The binder covers a mixed surface on riboflavin kinase from an unclassified Candidatus Nanohaloarchaea: a helix with exposed nonpolar side chains and, beside it, a stretch rich in lysine. All structures and changes in binding described here come from computation, with nothing measured.

Target sequence: MVTNTLLTPKLNNLSLFCDDNNILFKCITSSNCVEGKVFSGEGKASEFLQIKEYSEFIVEKTSFKPFPGTLNLQGKPEEIKKLKKNTKKDKMEGFEKNGKEFGGMNLYHVKVEGIKCCLIEPDLTRYGENVVEICSEFRLRSKLDLENGDRVKVDKTA

Starting binder, an 88-residue minibinder: GVEKLLKENEKEFDKFKKEFEDLLKEKADFDTFDALLEKMNEFLFKIFMKAMKEENPKNKEKLMAQMLKLNAEKEALEDEMADFLDAQ

Co-folded model of the target and the binder:
């Protein structure tokens, strides 16, 4: 049975704007988004994103130069799977450079608080299904004033 | 009455489903599928708005239930799109 909590009197303060019904519709229909909890990764994203092949692929697909670091979010695996299924995906194949093998990656087009971002998923990722790594042209922690434990929403680029 | 509107909404949504099946046959890309899914979302919003403006509680409930059902069907099509594109 679906509860009517989305229609409770506590939403009265938000009903004054002309887009109230659009906001309610999106809540009810479970828009393709993920609410993630900020955490500190293992500090390897900067080195990864400074590799020319990865950064240039990101530039090619998103039109922004990635800040050399990621915003790491912990979220619900089912929400993350749904987001990945319903957003545009680009695939970079692995490559060889100076006799070394490098993995490819999947790139998903997303937004965080209206900021154009991408979710990167290296083929050799060490993270589980409950983690996403977000790239942007900005250092998102600074841009959005985020600290560990803060929650932020990741949306598809609709 | 509302029953006529409910039936018209079902017929219109079935047209979207047929367009979706055609996109599968044409092996459309993500952007083409997404454009259709966005049109379906706009249609669901129209049903939602009619439900919100409906004064009769019974009719309002029927329109809202229809919108939720059709949204679940749209989500199933999103899953089908994802499976199709991954298999490419």
């Amino acid at each position: 049975m679906v509860t009517n909590t989305l229609l409770t009197p506590k939403l009265n303060n938000l009903s004054l704007f002309c887009d109230d019904n659009n906001i309610l519709f999106k809540c009810i229909t479970s828009s393709n988004c993920v609410e993630g909890k900020v955490f500190s990764g293992e500090g390897k994203a900067s080195e990864f994103l400074q590799i020319k092949e990865y950064s240039e692929f990101i530039v090619e697909k998103t039109s922004f130069k990635p800040f050399p670091g990621t915003l790491n979010l912990q979220g619900k695996p089912e929400e993350i799977k749904k987001l990945k299924k319903n957003t545009k995906k680009d695939k970079m194949e692995g490559f060889e450079k100076n006799g070394k093998e490098f993995g490819g990656m999947n790139l998903y087009h997303v937004k965080v608080e209206g900021i154009k971002c991408c979710l990167i998923e290296p083929d050799l990722t060490r993270y589980g299904e409950n983690v996403v790594e977000i790239c942007s042209e900005f250092r998102l922690r600074s841009k959005l004033d985020l600290e560990n434990g803060d929650r932020v929403k990741v949306d598809k680029t609709a | 009455g509302v029953e006529k509107l409910l039936k018209e909404n079902e017929k219109e949504f079935d047209k979207f489903k047929k367009e979706f099946e055609d996109l599968l046959k044409e092996k459309a890309d993500f952007d083409t599928f997404d454009a259709l899914l966005e049109k379906m979302n706009e249609f669901l919003f129209k049903i939602f708005m009619k439900a919100m403006k409906e004064e009769n509680p019974k009719n309002k409930e029927k329109l809202m239930a229809q919108m939720l059902k059709l949204n679940a069907e749209k989500e199933a099509l999103e899953d089908e799109m994802a499976d199709f594109l991954d298999a490419q």

The binder meets the target with its second and third helices. Each variant alters the incumbent, the best design so far, which carries on unless a variant beats it.

## Positions 44, 48 and 75

Do L44F, F48E and E75I tend to improve or spoil predicted binding? They spoil it badly. In the incumbent, Leu44 rests on the target's Phe25, Phe48 covers its Asn21, Leu24 and Phe25, and Glu75 forms a salt bridge with its Lys82. The variant has no reliable placement. A carboxylate facing nonpolar side chains is a plausible cause, as is the loss of the charge at 75.

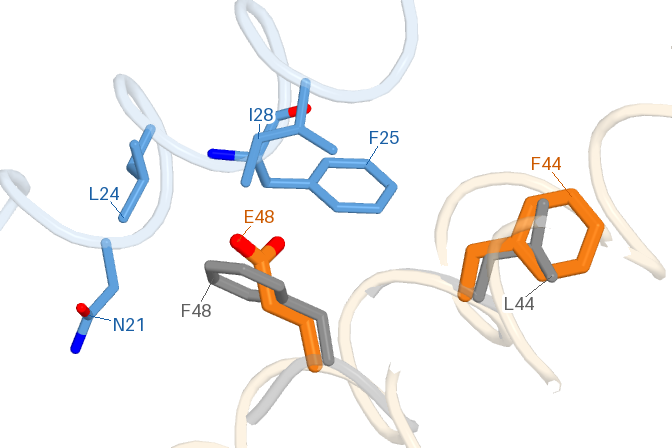
F48E and L44F laid onto the earlier pose near the target's Leu24 and Phe25, with old side chains gray, new ones orange and target residues blue. Each close-up shows one of several predicted models, with close polar atoms joined by dashes; a bond that most other predictions lack is treated as absent in the text.

## Positions 44, 45 and 78

In which direction do L44P, F45L and E78D push predicted binding? Downward. Leu44 and Phe45 normally share the target's Phe25, and Glu78 lies against its Asn86, but the new contacts are uncertain. Proline lacks the backbone NH that a helix needs, so it may distort helix 2.

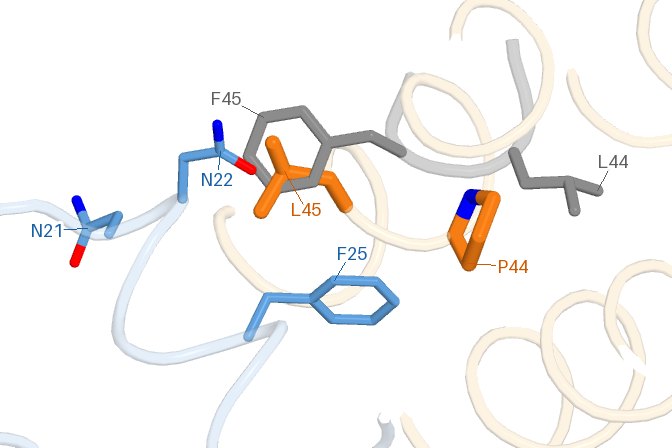
F45L and L44P beside the target's Asn21, Asn22 and Phe25.

## Positions 45, 78 and 82

Are F45K, E78Q and A82G expected to increase affinity? Yes, and this variant becomes the incumbent. Phe45 simply lay against the target's Asn22 and Phe25, whereas Lys45 keeps the Phe25 contact and hydrogen-bonds to Asn22. Lysine's greasy stem and polar tip seem suited to this boundary.

Gln78 keeps the target's Asn86 and also reaches its Lys156. Gly82 only grazes the target's Lys85, which gains a salt bridge from the binder's Asp83. Any of the changes could be responsible.

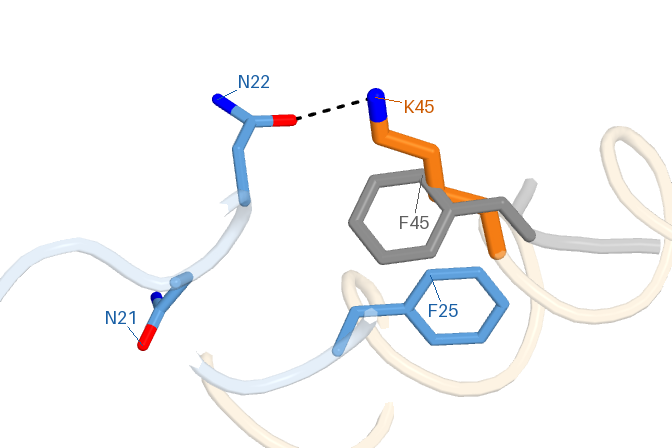
F45K with the target's Asn21, Asn22 and Phe25.

## Positions 30, 34 and 75

Is the variant with F30Y, D34E and E75D predicted to bind better, worse or the same? Better, so it takes over. Tyr30 keeps phenylalanine's place on the target's Thr87 and Lys88, Glu34 keeps the salt bridge to its Lys156, and Asp75 keeps the hydrogen bond that Glu75 now makes to its Ser31. The addition is a hydrogen bond from the binder's Gln78 to Lys156, which suggests a subtly better fit.

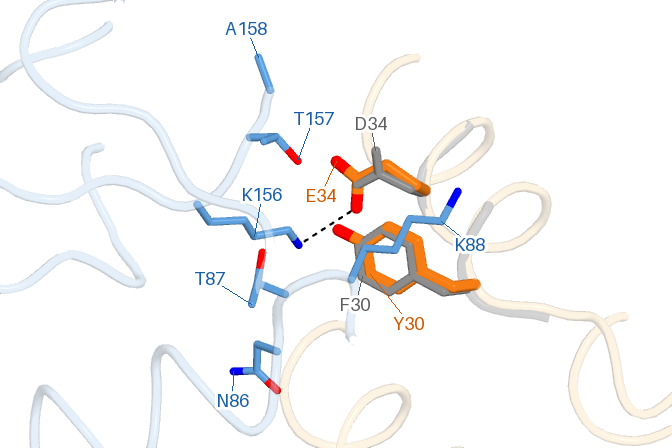
F30Y and D34E near the target's Thr87, Lys88 and Lys156.

## Positions 38, 41 and 83

Do E38K, N41K and D83L help or harm modelled binding? They harm it greatly. Position 38 has no lasting contact either way, and Lys41 meets the target's Phe25 as Asn41 did. Leu83, however, cannot pair with the target's Lys85, and the binder's Glu34, Asp79 and Asp86 lose their salt bridges too. Making the binder more positive probably works against so many target lysines.

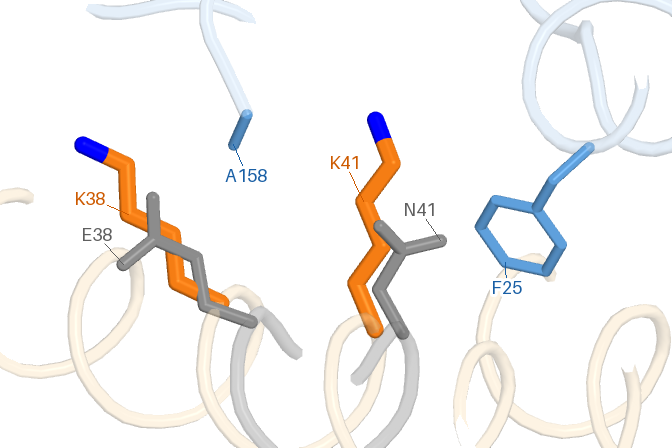
N41K and E38K with the target's Phe25 and Ala158.

## Positions 30, 38 and 42

Which way do Y30F, E38Q and E42A move predicted binding? It stays about where it is, and the incumbent remains. Phe30 sits on the target's Thr87 and Lys88 just as Tyr30 does, Gln38 merely brushes its Ala158, and position 42 makes no steady contact. Neither the hydroxyl nor these two acids appear essential.

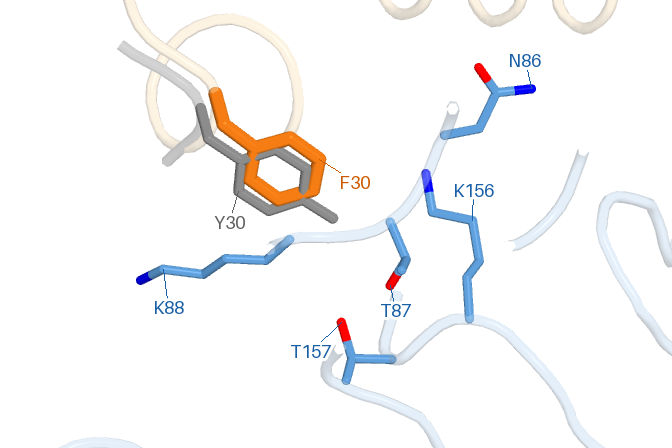
Y30F beside the target's Thr87, Lys88 and Lys156.

## Positions 31, 34 and 44

Should D31I, E34D and L44Q raise affinity? No, a decrease is expected. Ile31 gives up aspartate's salt bridge to the target's Lys88 and gains nothing. The shorter Asp34 still pairs with the target's Lys156, but the binder's Gln78 loses its hydrogen bond there. Gln44 stays on the target's Phe25, though its amide is probably a poorer partner for the ring.

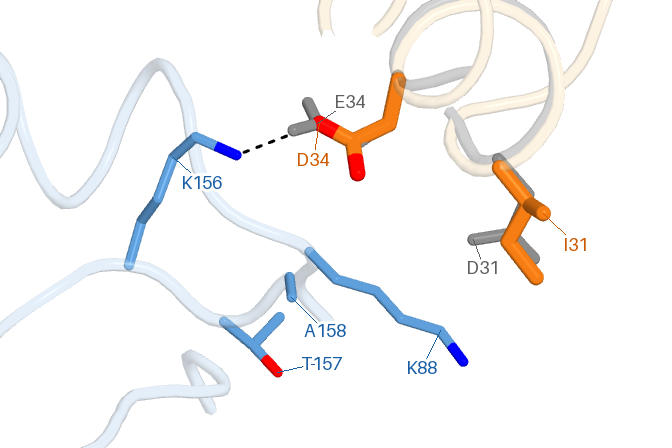
E34D and D31I near the target's Lys88 and Lys156.

## Positions 41, 44 and 83

How does predicted binding with N41P, L44Y and D83N compare with the incumbent's? It is far worse, and no dependable pose emerges. Asn41 and Leu44 both ordinarily touch the target's Phe25, where proline may disturb the binder's helix and tyrosine may be too bulky. Asn83 also lacks the charge that pairs with the target's Lys85.

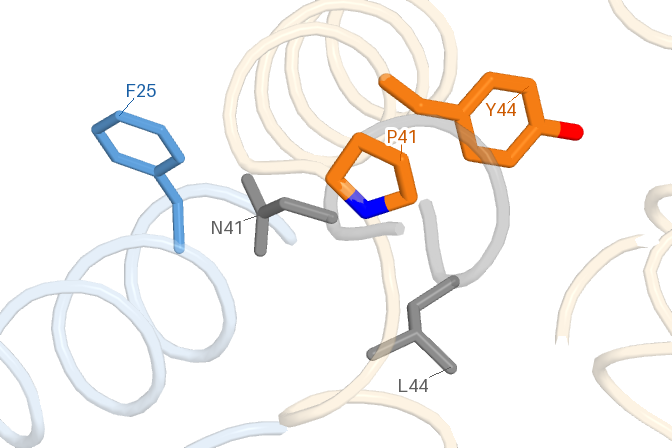
N41P and L44Y beside the target's Phe25.

## Positions 64, 75 and 79

Do M64E, D75L and D79R improve or spoil the predicted interaction? They spoil it severely, leaving the binder's position unresolved. In the incumbent, Met64 touches the target's Leu11, Asp75 hydrogen-bonds to its Ser31, and Asp79 engages its Lys85 and Asn86. Each change looks mismatched: an acid faces a leucine, a hydrocarbon faces a hydroxyl, and an arginine faces a lysine.

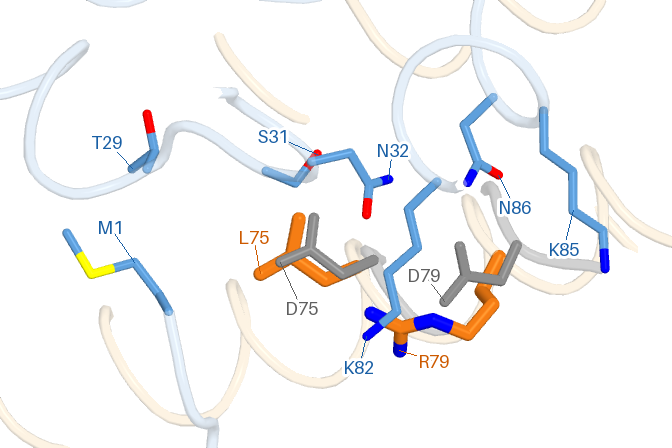
D79R and D75L near the target's Ser31, Lys85 and Asn86.

## Positions 38, 61 and 82

Where do E38R, E61L and G82A send predicted binding? Sharply downward. Arg38 just skims the target's Ala158, and position 61 has no regular partner before or after. Ala82 presses on the target's Lys85 more than glycine does, while the binder's Asp79 loses its salt bridge to Lys85 and its Asp86 loses one to Lys89. The methyl may get in the way, or the loss of negative charge may be to blame.

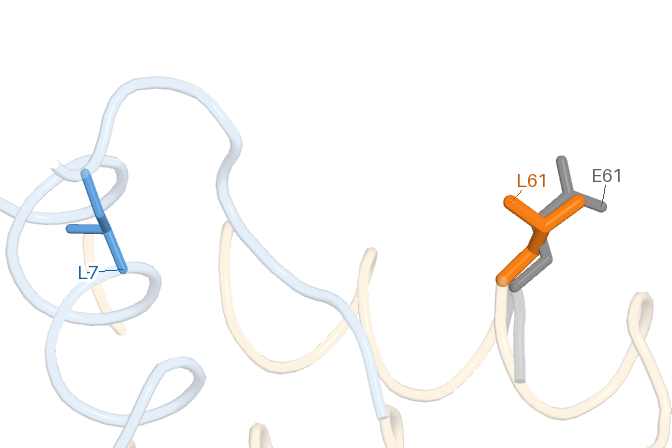
E61L with the target's Leu7.

## Positions 34, 45 and 71

Are E34D, K45Y and N71Q expected to strengthen binding? No, they are expected to weaken it. Asp34 retains the salt bridge to the target's Lys156, and Gln71 stays against its Thr29. Tyr45 covers the target's Asn22 and Phe25 without lysine's hydrogen bond, and the binder's Met49 slips off Asn22. This fits the idea that 45 benefits from a flexible hydrogen-bond donor.

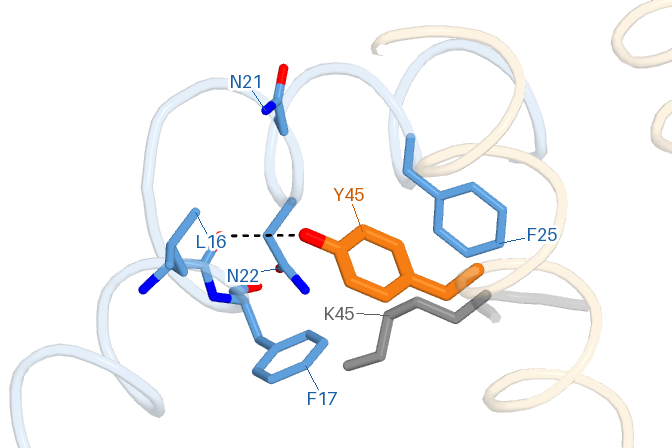
K45Y near the target's Asn21, Asn22 and Phe25.

## Positions 48, 67 and 75

Is a variant carrying F48Q, M67W and D75Y better, worse or the same in predicted binding? Much worse, with no trustworthy pose. Glutamine replaces the ring that spans the target's Asn21, Leu24, Phe25 and Ile28. Large aromatics also replace Met67, by the target's Ile28 and Thr29, and Asp75, by its Ser31. Lost nonpolar contact and crowding are both plausible.

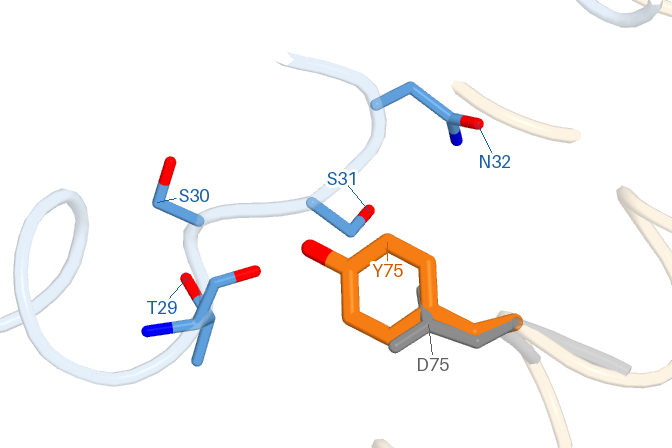
D75Y laid onto the earlier pose near the target's Thr29, Ser31 and Asn32.

## Positions 34, 48 and 71

Do E34Y, F48W and N71D favor or hinder modelled binding? They hinder it strongly, and the binder shifts. Tyr34 trades the salt bridge with the target's Lys156 for contact with its Ala158. Trp48 keeps the target's Leu24, Phe25 and Ile28 but leaves Asn21, while Asp71 stays on its Thr29. The binder's Asn41 also comes off Phe25, so the larger ring may be displacing helix 2.

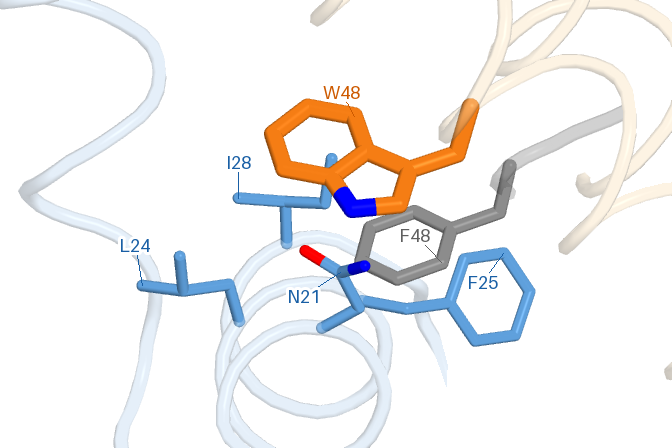
F48W against the target's Asn21, Leu24, Phe25 and Ile28.

## Positions 30, 49 and 75

In which direction do Y30D, M49S and D75Q take predicted affinity? Far down, and the variant cannot be placed with confidence. Tyr30 lies along the target's Thr87 and Lys88, and Met49 along its Asn21 and Asn22, surfaces that shorter side chains probably cannot cover. Gln75 also removes the acid beside the target's Ser31.

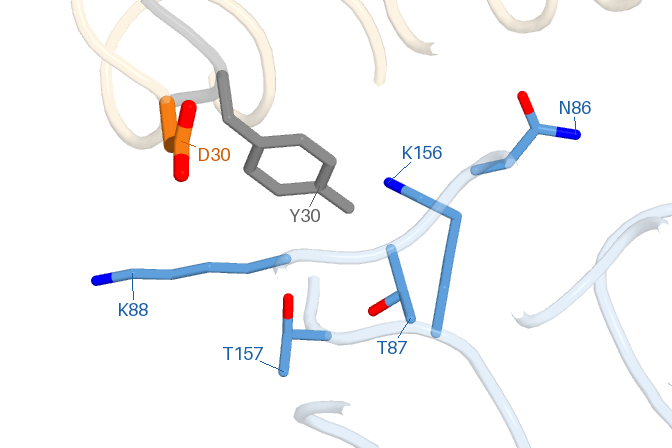
Y30D near the target's Thr87, Lys88 and Lys156.

## Positions 41, 78 and 79

Is higher affinity expected from N41E, Q78H and D79L? No, a large drop is expected, and the arrangement becomes uncertain. Glu41 would bring a charge to the target's Phe25, and His78 may not reproduce glutamine's hydrogen bond to its Lys156. Leu79 can make neither of aspartate's polar links to the target's Lys85 and Asn86.

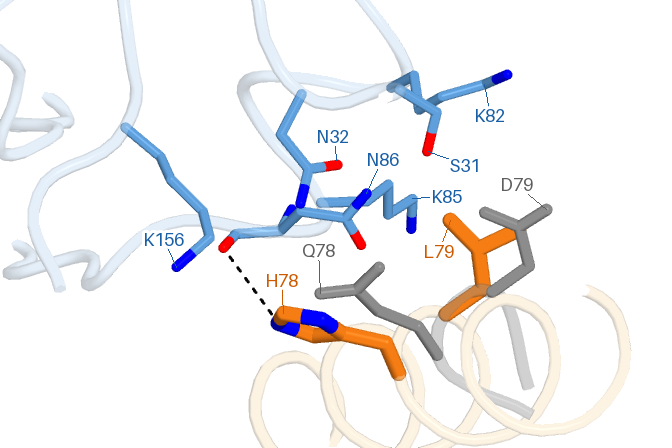
Q78H and D79L near the target's Lys85, Asn86 and Lys156.

## Positions 38, 45 and 79

Do E38F, K45M and D79T leave predicted binding better, worse or unchanged? Far worse, with no convincing complex. Glu38 has no steady contact to lose, but Met45 lacks the amino group that bonds to the target's Asn22, and Thr79 lacks the charge for its Lys85. Those two losses are the likelier explanations.

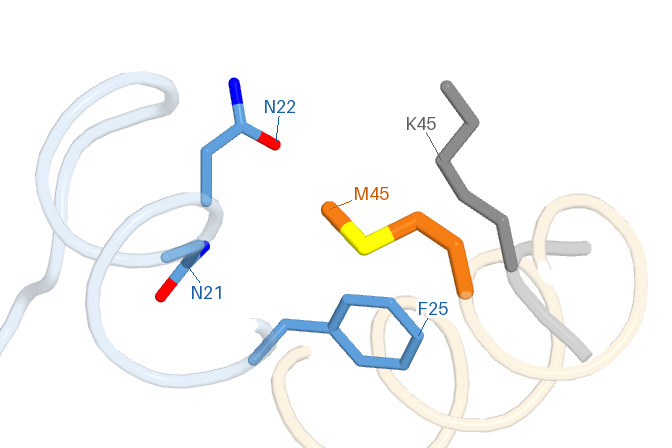
K45M beside the target's Asn21, Asn22 and Phe25.

## Positions 38, 48 and 78

Do E38V, F48L and Q78N tend to improve or spoil computed binding? They tend to spoil it. Val38 hardly reaches the target's Ala158. Leu48 holds the target's Leu24, Phe25 and Ile28 but misses Asn21, suggesting that it covers the patch less fully than phenylalanine. Asn78 still hydrogen-bonds to the target's Lys156, although the binder's Glu34 loses its salt bridge there.

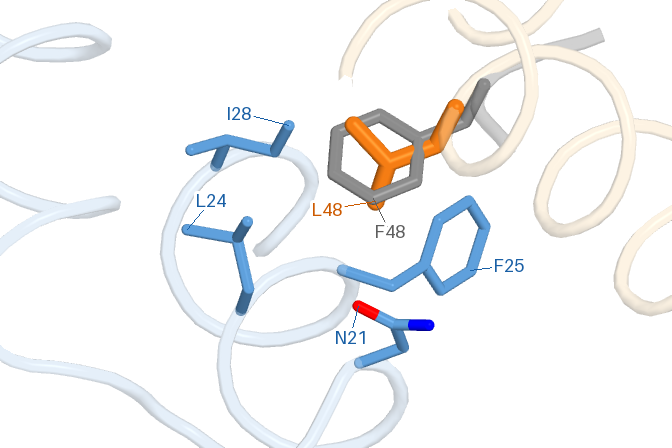
F48L against the target's Asn21, Leu24, Phe25 and Ile28.

## Positions 41, 44 and 50

Which way do N41L, L44A and K50A push predicted binding? Upward, making this the new incumbent. Leu41 offers the target's Phe25 a hydrocarbon in place of an amide. Ala44 still touches that ring, and the binder's Met67 now reaches it too, perhaps because alanine leaves more room. Position 50 has no steady contact either way, though losing its positive charge could help. The three contributions cannot be separated.

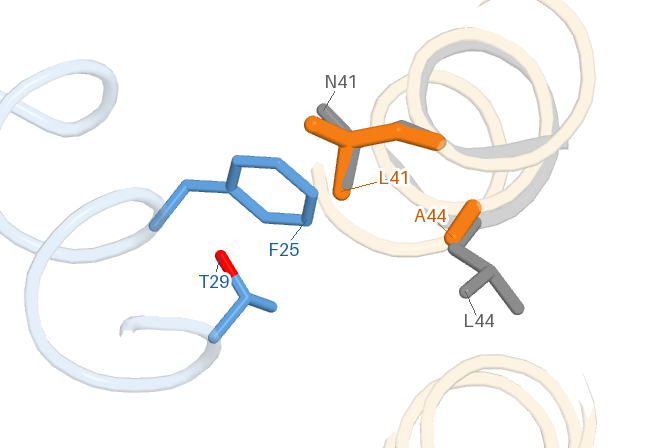
N41L and L44A with the target's Phe25 and Thr29.

## What the target wants

That last variant is the best overall, with a confidently modelled interface and predicted binding far better than the starting binder's. It carries F30Y, D34E, N41L, L44A, F45K, K50A, E75D, E78Q and A82G.

Final sequence: GVEKLLKENEKEFDKFKKEFEDLLKEKADYDTFEALLEKMLEFAKKIFMAAMKEENPKNKEKLMAQMLKLNAEKDALQDEMGDFLDAQ

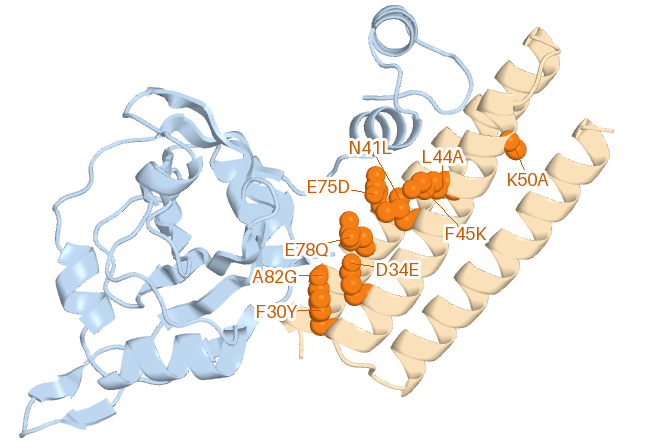
The final complex, with the target pale blue, the binder pale orange and side chains that differ from the start as orange spheres.

Because changes always come in groups, preferences at single positions are inferences. The predictions favor a close nonpolar fit around the target's Phe25, built from the binder's Leu41, a small Ala44, Phe48 and Met67. Every variant that replaces Phe48 falls behind. At the polar rim they favor Lys45, which bonds to the target's Asn22, with Met49 alongside.

Elsewhere they favor binder acids facing target lysines: Asp31 with Lys88, Glu34 with Lys156, Asp79 and Asp83 with Lys85, and Asp86 with Lys89. An aromatic ring at binder position 30, Asp75 for the target's Ser31, Gln78 for its Lys156 and a glycine at binder position 82 complete the surface.

The predictions argue against proline in helix 2, charged residues at 41 or 48, aromatic bulk at 44, and removing the acids that meet the target's lysines or adding positive charge near them.